Design review of a minibinder against a SleB domain cell wall hydrolase

The target was a cell wall hydrolase SleB domain-containing protein from Alphaproteobacteria, possibly a single domain of it: MNEAQLVLARTAYGEARGEGYAGMQAVANVVMRRATLGGWWGDSVISVCMKKAQFTAWNQNDPNAALIRTKEPNKGDALFDLAYEIAGLAIAGDLPDVTGGATHYYNPRIVTPTWISAFNETAVVGQHRFGVA

The starting design was a minibinder of 78 residues: NQYDQDVSDPDFREYLIEVLKEVYAYAKKEYGLKFKVDYSSDKLIKGFQKLLKKTAEGGADPNTKEFRKELQKVLKAQ

In silico complex, binder last:
């Protein structure tokens, strides 16, 4: 079992399972981009995903996050199985980037982020706007 | 919103303090912020919580100027 693949799958699933393959693909694209950029984000898939206050699957004191962290492939959750496949492709360098090189994303129905004035939109996937800030 | 918890909960309070320490350390190192930070200040912790509630998916980004401006307001008000 590839730990980085499992961590990335849980991250994408937690962020975007309601937006299907394309949503989870886009989140995985952002994680891989951040891991490449380094700095504040972290310099590996695992460290980017688990950076405090970045992705919901890893938030402490959140029962939904705790449930997501129990997910494994081939346990009857077809959406998680897709997330696991997406994560494998991303780590292998075989996942197409549908975000236009995004480092940030947000759902405008939920939040106006503090960095919005610096945000340059590069793609829309589901209900989320992707871009660089 | 995962940041909309009660700061009187010691686990949540500790979580906020740890995030703030990481954010400030980065802002200090990379952007030269100089504050005497009182991590026991309720005003500071509540102000930082409010700032985090304004972050999107992917959370805090101290590389952005607007985030640093808001962080400085929170630190000054402690």
């Amino acid at each position: 079992m590839n730990e980085a693949q499992l961590v990335l799958a849980r991250t994408a699933y937690g962020e975007a399972r309601g937006e299907g393959y394309a949503g989870m693909q886009a989140v995985a694209n952002v994680v891989m981009r951040r891991a490449t950029l380094g700095g504040w984000w972290g310099d590996s898939v695992i460290s980017v995903c688990m950076k405090k206050a970045q992705f919901t699957a890893w938030n402490q004191n959140d029962p939904n996050a705790a449930l997501i962290r129990t997910k494994e492939p081939n346990k009857g959750d077809a959406l998680f199985d897709l997330a696991y496949e997406i994560a494998g492709l991303a780590i292998a360098g075989d996942l197409p980037d549908v975000t236009g090189g995004a480092t940030h994303y947000y759902n405008p129905r939920i939040v106006t982020p503090t960095w919005i004035s610096a945000f340059n939109e590069t793609a829309v996937v589901g209900q989320h706007r992707f871009g660089v800030a | 919103n995962q940041y909309d918890q009660d700061v009187s909960d010691p686990d949540f309070r500790e979580y906020l303090i740890e995030v703030l320490k990481e954010v400030y350390a980065y802002a200090k190192k990379e952007y030269g912020l100089k504050f005497k930070v009182d991590y026991s200040s309720d005003k500071l912790i509540k102000g930082f919580q409010k700032l985090l509630k304004k972050t999107a998916e992917g959370g805090a980004d101290p590389n952005t100027k607007e985030f640093r401006k808001e962080l400085q307001k929170v630190l000054k008000a402690q």

The site consisted mostly of target loops, around W40 and W41, from K52 to P63, and from P113 to W115, together with the strand residues H104, Y105, Y106 and H128. The binder's N-terminal loop and first helix lay against the first two regions, while its loop from residue 55 to 64 reached the strands and all three tryptophans. All structures and binding outcomes here came from computation, not from measurement. Every replacement was made in the binder, and each mutant was compared with the baseline, the best design up to that point.

The first mutant, Y15L, replaced a tyrosine in the first helix that hydrogen-bonded to the backbone of target A53 and rested against target Q60. Computed binding stayed about level, and the starting design remained the baseline. The mutant's pose was uncertain, but the tyrosine's hydrogen bond appeared dispensable.

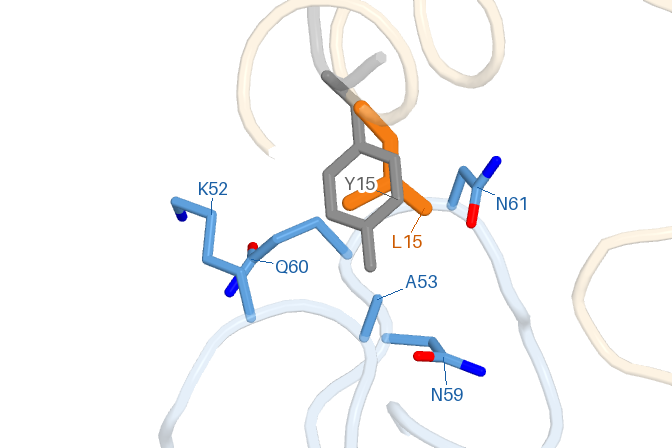
Y15L is shown near target A53, N59 and Q60, with the old side chain gray, the new one orange and target residues blue. In every panel, a dashed line is a polar contact in that particular model; the discussion ignores those that don't recur across predictions.

A60P changed a loop alanine whose backbone hydrogen-bonded to target W40 and Q54. This mutant was predicted to bind worse and was dropped. It had no reliable pose to explain the loss. Proline restricts the backbone and lacks an amide hydrogen, which may have suited this version of the loop poorly.

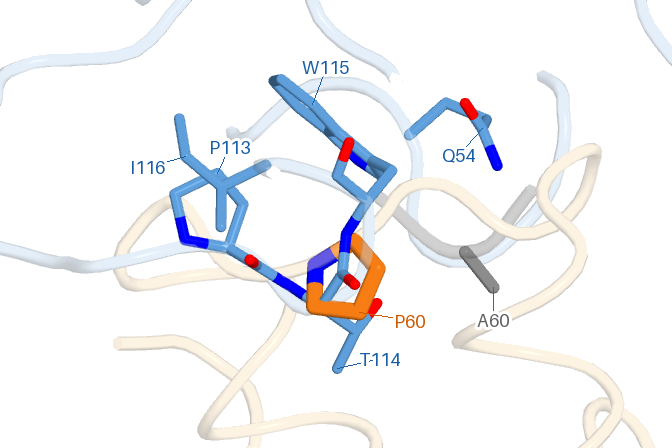
A60P is overlaid on the baseline pose, near target Q54, T114 and W115.

E22D shortened a first-helix glutamate that formed a salt bridge with target K52. Predicted binding hardly moved, so the baseline stood. The aspartate paired with target K51 and lay against target W40, while binder E18 took over the bridge to K52. The neighboring lysines seemed to offer interchangeable ways of pairing charges.

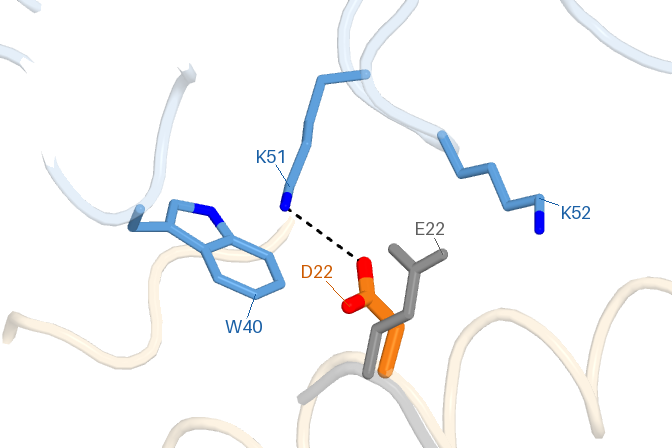
E22D is shown with target W40, K51 and K52.

E57N replaced a loop glutamate that lay against target Y105 and hydrogen-bonded to target H128. The mutant was predicted to bind about as well as the baseline and was not kept. Its placement was uncertain, although the result suggested that the negative charge was not essential.

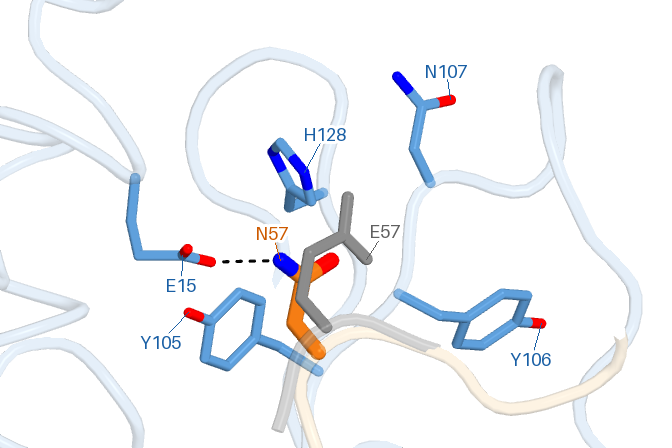
E57N is shown with target Y105, N107 and H128.

Q2Y, K53H, D61H and F67L were made together. Binder Q2 had rested on target N59, and binder D61 had contacted target W41 and hydrogen-bonded to target H104. Binder K53 and F67 had only grazed target V111 and T114, respectively. Computed binding went down, and the set was discarded. No dependable pose emerged. Losing the aspartate's hydrogen bond was a plausible cause, but it could not be separated from the other changes.

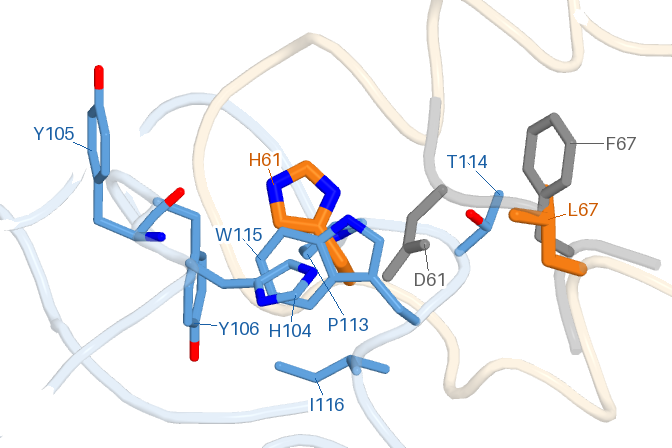
D61H and F67L are overlaid on the baseline pose, near target H104, T114 and W115.

Another mutant combined E22D, A56G, E57N and A60P. Binder A56 had been nestled against target Y106, P113 and W115, while the other three held the target contacts described above: E22 with K52, E57 with Y105 and H128, and A60 with W40 and Q54. The combination was predicted to bind better and became the baseline.

Binder N57 kept its predecessor's contacts and added hydrogen bonds to the backbone of target Y105 and N107. Binder P60 retained both backbone hydrogen bonds and settled against target A53, D22 paired with target K51, and G56 touched its surroundings only lightly. Elsewhere, the backbone of binder G58 bonded to target R34, and binder D11 met target N61. Three of these replacements had been neutral or harmful alone, so the gain probably depended on context. Glycine may have freed the loop to accommodate proline, though A56G was never tested alone.

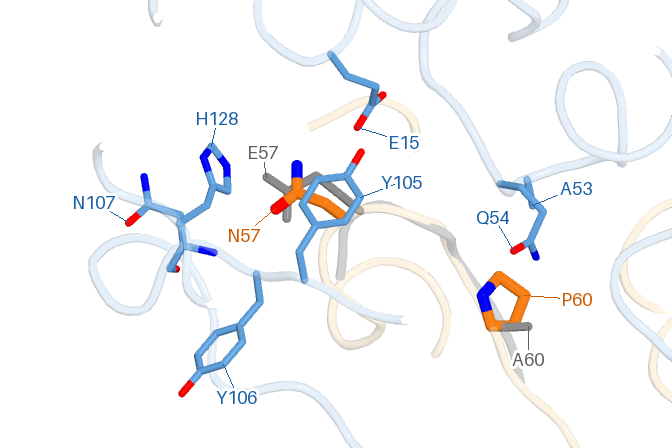
E57N and A60P are shown with target A53, Q54, Y105, N107 and H128.

L51P, N57F, N63S and F67T came next. Binder N57 had held hydrogen bonds to target Y105, N107 and H128, whereas binder L51 and F67 had brushed target T114 and binder N63 had brushed target W40. Predicted binding fell, leaving the baseline in place. The pose was unresolved. Phenylalanine cannot make asparagine's side-chain hydrogen bonds, and proline could have disrupted the second helix, so either might have contributed.

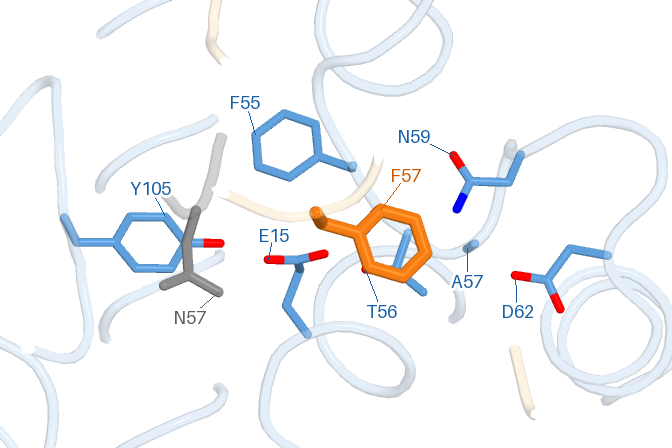
N57F is overlaid on the baseline pose, near target E15, F55 and Y105.

K53V, T55S and E66K altered the side facing the target's W115 loop. The backbone of binder T55 had hydrogen-bonded to that tryptophan, while binder K53 had lightly touched target V111, and binder E66 target T114 and S117. The mutant was predicted to bind worse and was set aside. With no trustworthy pose, the contacts did not show which replacement was responsible.

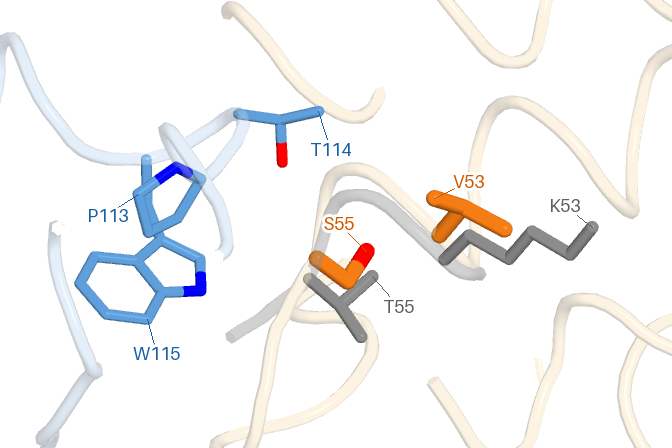
T55S and K53V are shown with target P113, T114 and W115.

F67Y added a hydroxyl to a third-helix phenylalanine that had only skimmed target T114. Computed binding was essentially unchanged, and the baseline stayed. The tyrosine sat more firmly on T114, binder G59 gained a backbone hydrogen bond to target A53, and binder D61 met target W115. However, the hydrogen bonds from binder N57 to target H128 and binder G58 to target R34 disappeared, as did binder P60's contact with A53. Gains and losses may have cancelled.

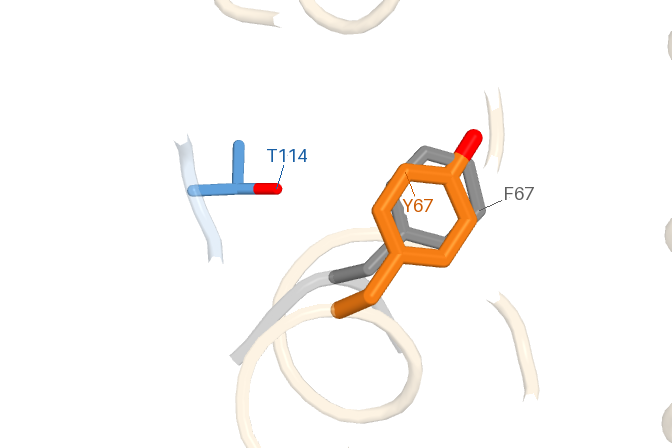
F67Y is shown beside target T114.

D9H, Y15N, Y26I and E70S formed the next mutant. Binder Y15 had hydrogen-bonded to target A53 and N59 and leaned on target Q60, and binder Y26 had lain against target W40. Binder D9 had no consistent contact, and binder E70 had just reached target T114. Computed binding went down sharply, and the mutant was rejected. It could not be placed reliably. Since leucine had been tolerated at position 15, a loss of nonpolar surface there or at position 26 seemed likelier than the loss of hydrogen bonds alone.

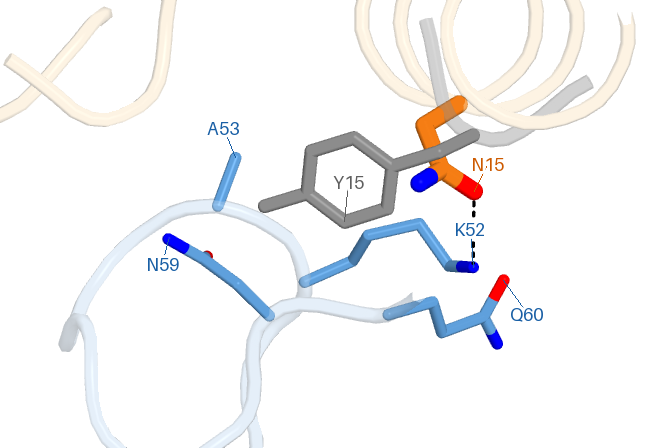
Y15N is shown with target K52, A53, N59 and Q60.

G58D, D61Y and T64F put larger side chains into the binder's central loop. G58 had made backbone hydrogen bonds to target R34 and Q54, D61 had engaged target W41 and H104, and T64 had rested on target W115. The mutant was predicted to bind far worse and was not kept. No convincing pose was found. Crowding of a closely fitted loop was a reasonable inference, as was loss of the bond to H104.

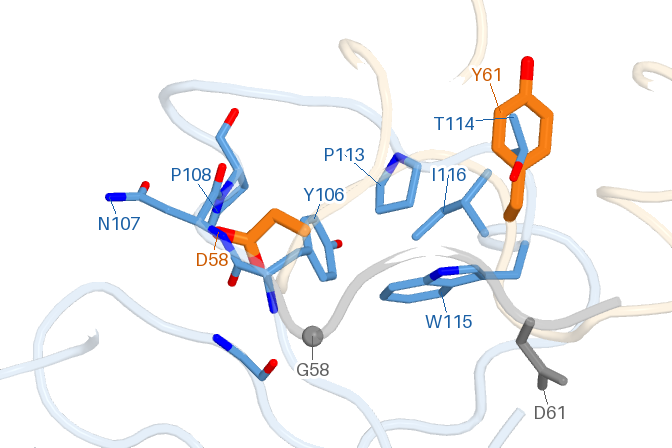
G58D and D61Y are overlaid on the baseline pose, near target Y106, N107 and W115.

T55I, N57D and G58Q also changed that loop. The old residues had hydrogen-bonded to the target: T55 to W115, N57 to Y105, N107 and H128, and G58 to R34 and Q54. Predicted binding declined, and the baseline was retained. Binder Q58 now bonded to the backbone of target Y105 and lay on target W115, while binder D57 only grazed target A53 and Q54. Binder I55 rested on target T114, but binder K54 lost its backbone bond to that residue. The loop seemed to have slipped out of register, perhaps to make room for glutamine.

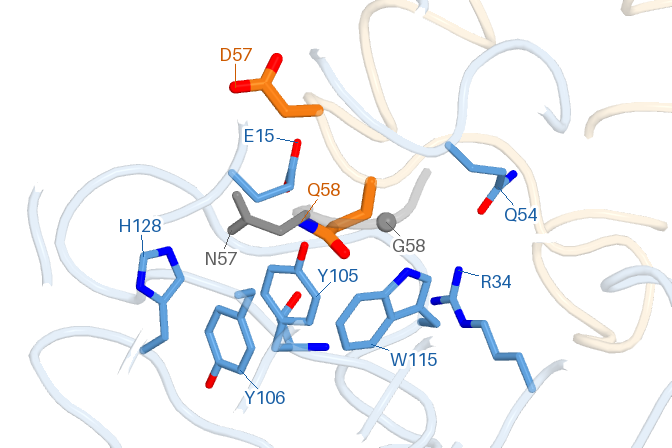
G58Q and N57D are shown with target R34, Q54, Y105, W115 and H128.

G59P replaced a loop glycine in light contact with target A53, Q54 and W115. Computed binding went down, so the glycine stayed. The mutant's pose was uncertain. Glycine can adopt backbone angles that proline cannot, which suggested that this position mattered for loop shape despite its sparse contacts.

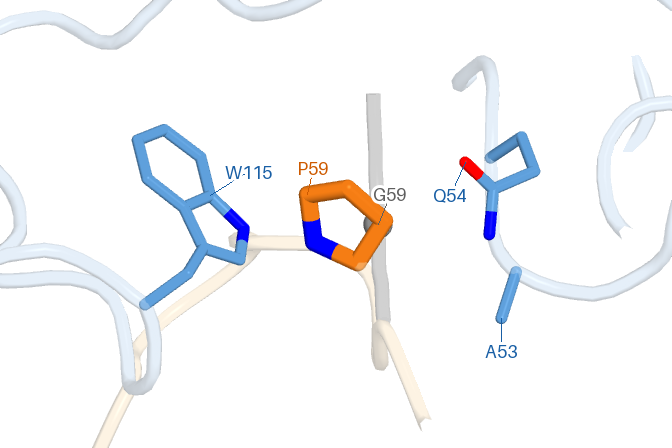
G59P is shown with target A53, Q54 and W115.

Q2L, Y3N, G56I and G58Y spanned two binder loops. Q2 and Y3 had hydrogen-bonded to target N59 and A53, respectively, G56 had skimmed the target surface around Y106 and W115, and G58 had bonded to target R34 and Q54. This mutant was predicted to bind worse and was dropped. Binder L2, N3 and I56 made no lasting contacts. Binder Y58 lay against target Y105, P113 and W115, but the backbone bonds from binder K54 to target T114 and binder N57 to target Y105 were lost. The new packing, including some near the binder's N-terminus, apparently did not compensate.

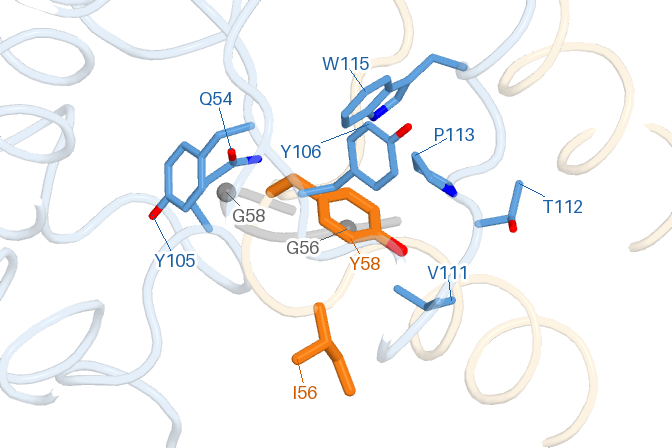
G58Y and G56I are shown with target Q54, Y105, P113 and W115.

Q2H, D22S, V23T and F67W were tested together. Binder Q2 had bonded to target N59, D22 and V23 had lain against target W40, D22 had also paired with target K51, and F67 had grazed target T114. Computed binding dropped, and none was kept. Binder H2 bonded to target T56 and N59, but S22 and T23 scarcely reached W40, and W67 made only glancing contacts. Binder G58 also lost its bonds to target R34 and Q54. Weaker helix packing and a shifted loop probably outweighed the contacts gained.

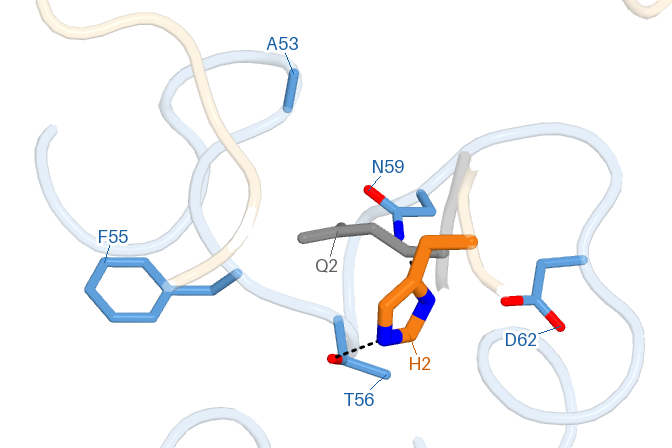
Q2H is shown with target A53, T56, N59 and D62.

Y15L, V19A and T55S were then combined. Binder Y15 had bonded to target A53 and N59 and touched target Q60, V19 had rested on A53, and the backbone of T55 had bonded to target W115. The mutant was predicted to bind far better and became the baseline.

Binder L15 fitted against target A53, N59 and Q60, while A19 and S55 made only light contacts. Binder Q5 and E18 gained hydrogen bonds to target N61 and Q60, respectively, and binder F12 met N61, although the salt bridge to target K51 was lost. Smaller side chains at 15 and 19 may have let the first helix settle closer. No single replacement could be credited: Y15L had been neutral on the starting design, T55S had appeared in a losing mutant, and V19A was never isolated.

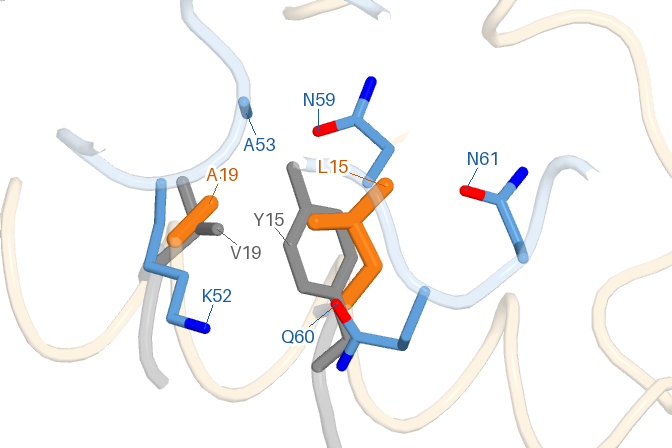
Y15L and V19A are shown with target K52, A53, N59, Q60 and N61.

Q5Y replaced a glutamine in the binder's N-terminal loop that hydrogen-bonded to target N61. Computed binding went up, and the replacement was kept. The tyrosine lay against target P63, binder Q2 gained a hydrogen bond to the backbone of target Q54, and binder E66 settled on target T114. Aromatic rings pack well against proline, and this contact was probably worth more than the exposed hydrogen bond it replaced.

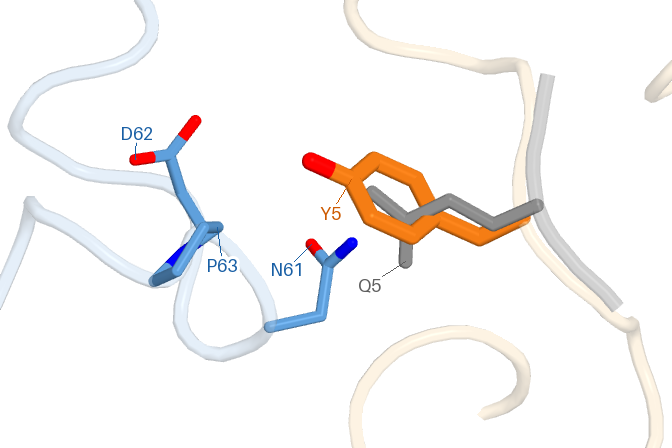
Q5Y is shown with target N61, D62 and P63.

That mutant was the best overall, with a confidently modelled interface and far better predicted binding than the start. It carried Q5Y, Y15L, V19A, E22D, T55S, A56G, E57N and A60P: NQYDYDVSDPDFRELLIEALKDVYAYAKKEYGLKFKVDYSSDKLIKGFQKLLKKSGNGGPDPNTKEFRKELQKVLKAQ

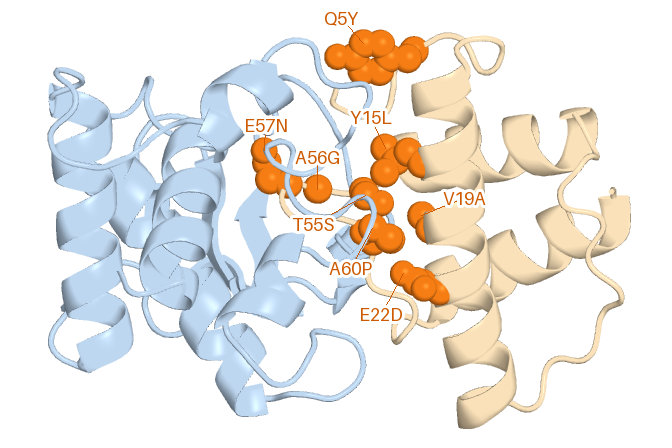
The whole final complex is shown with the target pale blue, the binder pale orange and the side chains that differ from the start as orange spheres.

Overall, the predictions favored a compact binder loop that hydrogen-bonded largely through its backbone. Binder K54 bonded to target T114, N57 to target Y105 and H128, G58 and G59 to target Q54, G58 also to target R34, and P60 to target W40. Binder D61 engaged target W41 and H104, and T64 rested on target W115. This loop did best with glycine at 56, 58 and 59, asparagine at 57 and aspartate at 61, with proline at 60 favored only in combination.

Outside the loop, the predictions favored leucine at binder position 15 with alanine at 19, facing target A53 and its neighbors, and an aromatic ring at position 5 against target P63. Binder Q2 and Y3 supplied hydrogen bonds, E18 supplied an acidic partner for target K52, and D22, V23, Y26 and P62 covered target W40. They disfavored proline at 59 and every mutant that enlarged G58, replaced D61 or trimmed the side chains at 23 or 26, although those last three kinds of change were only tested alongside other replacements.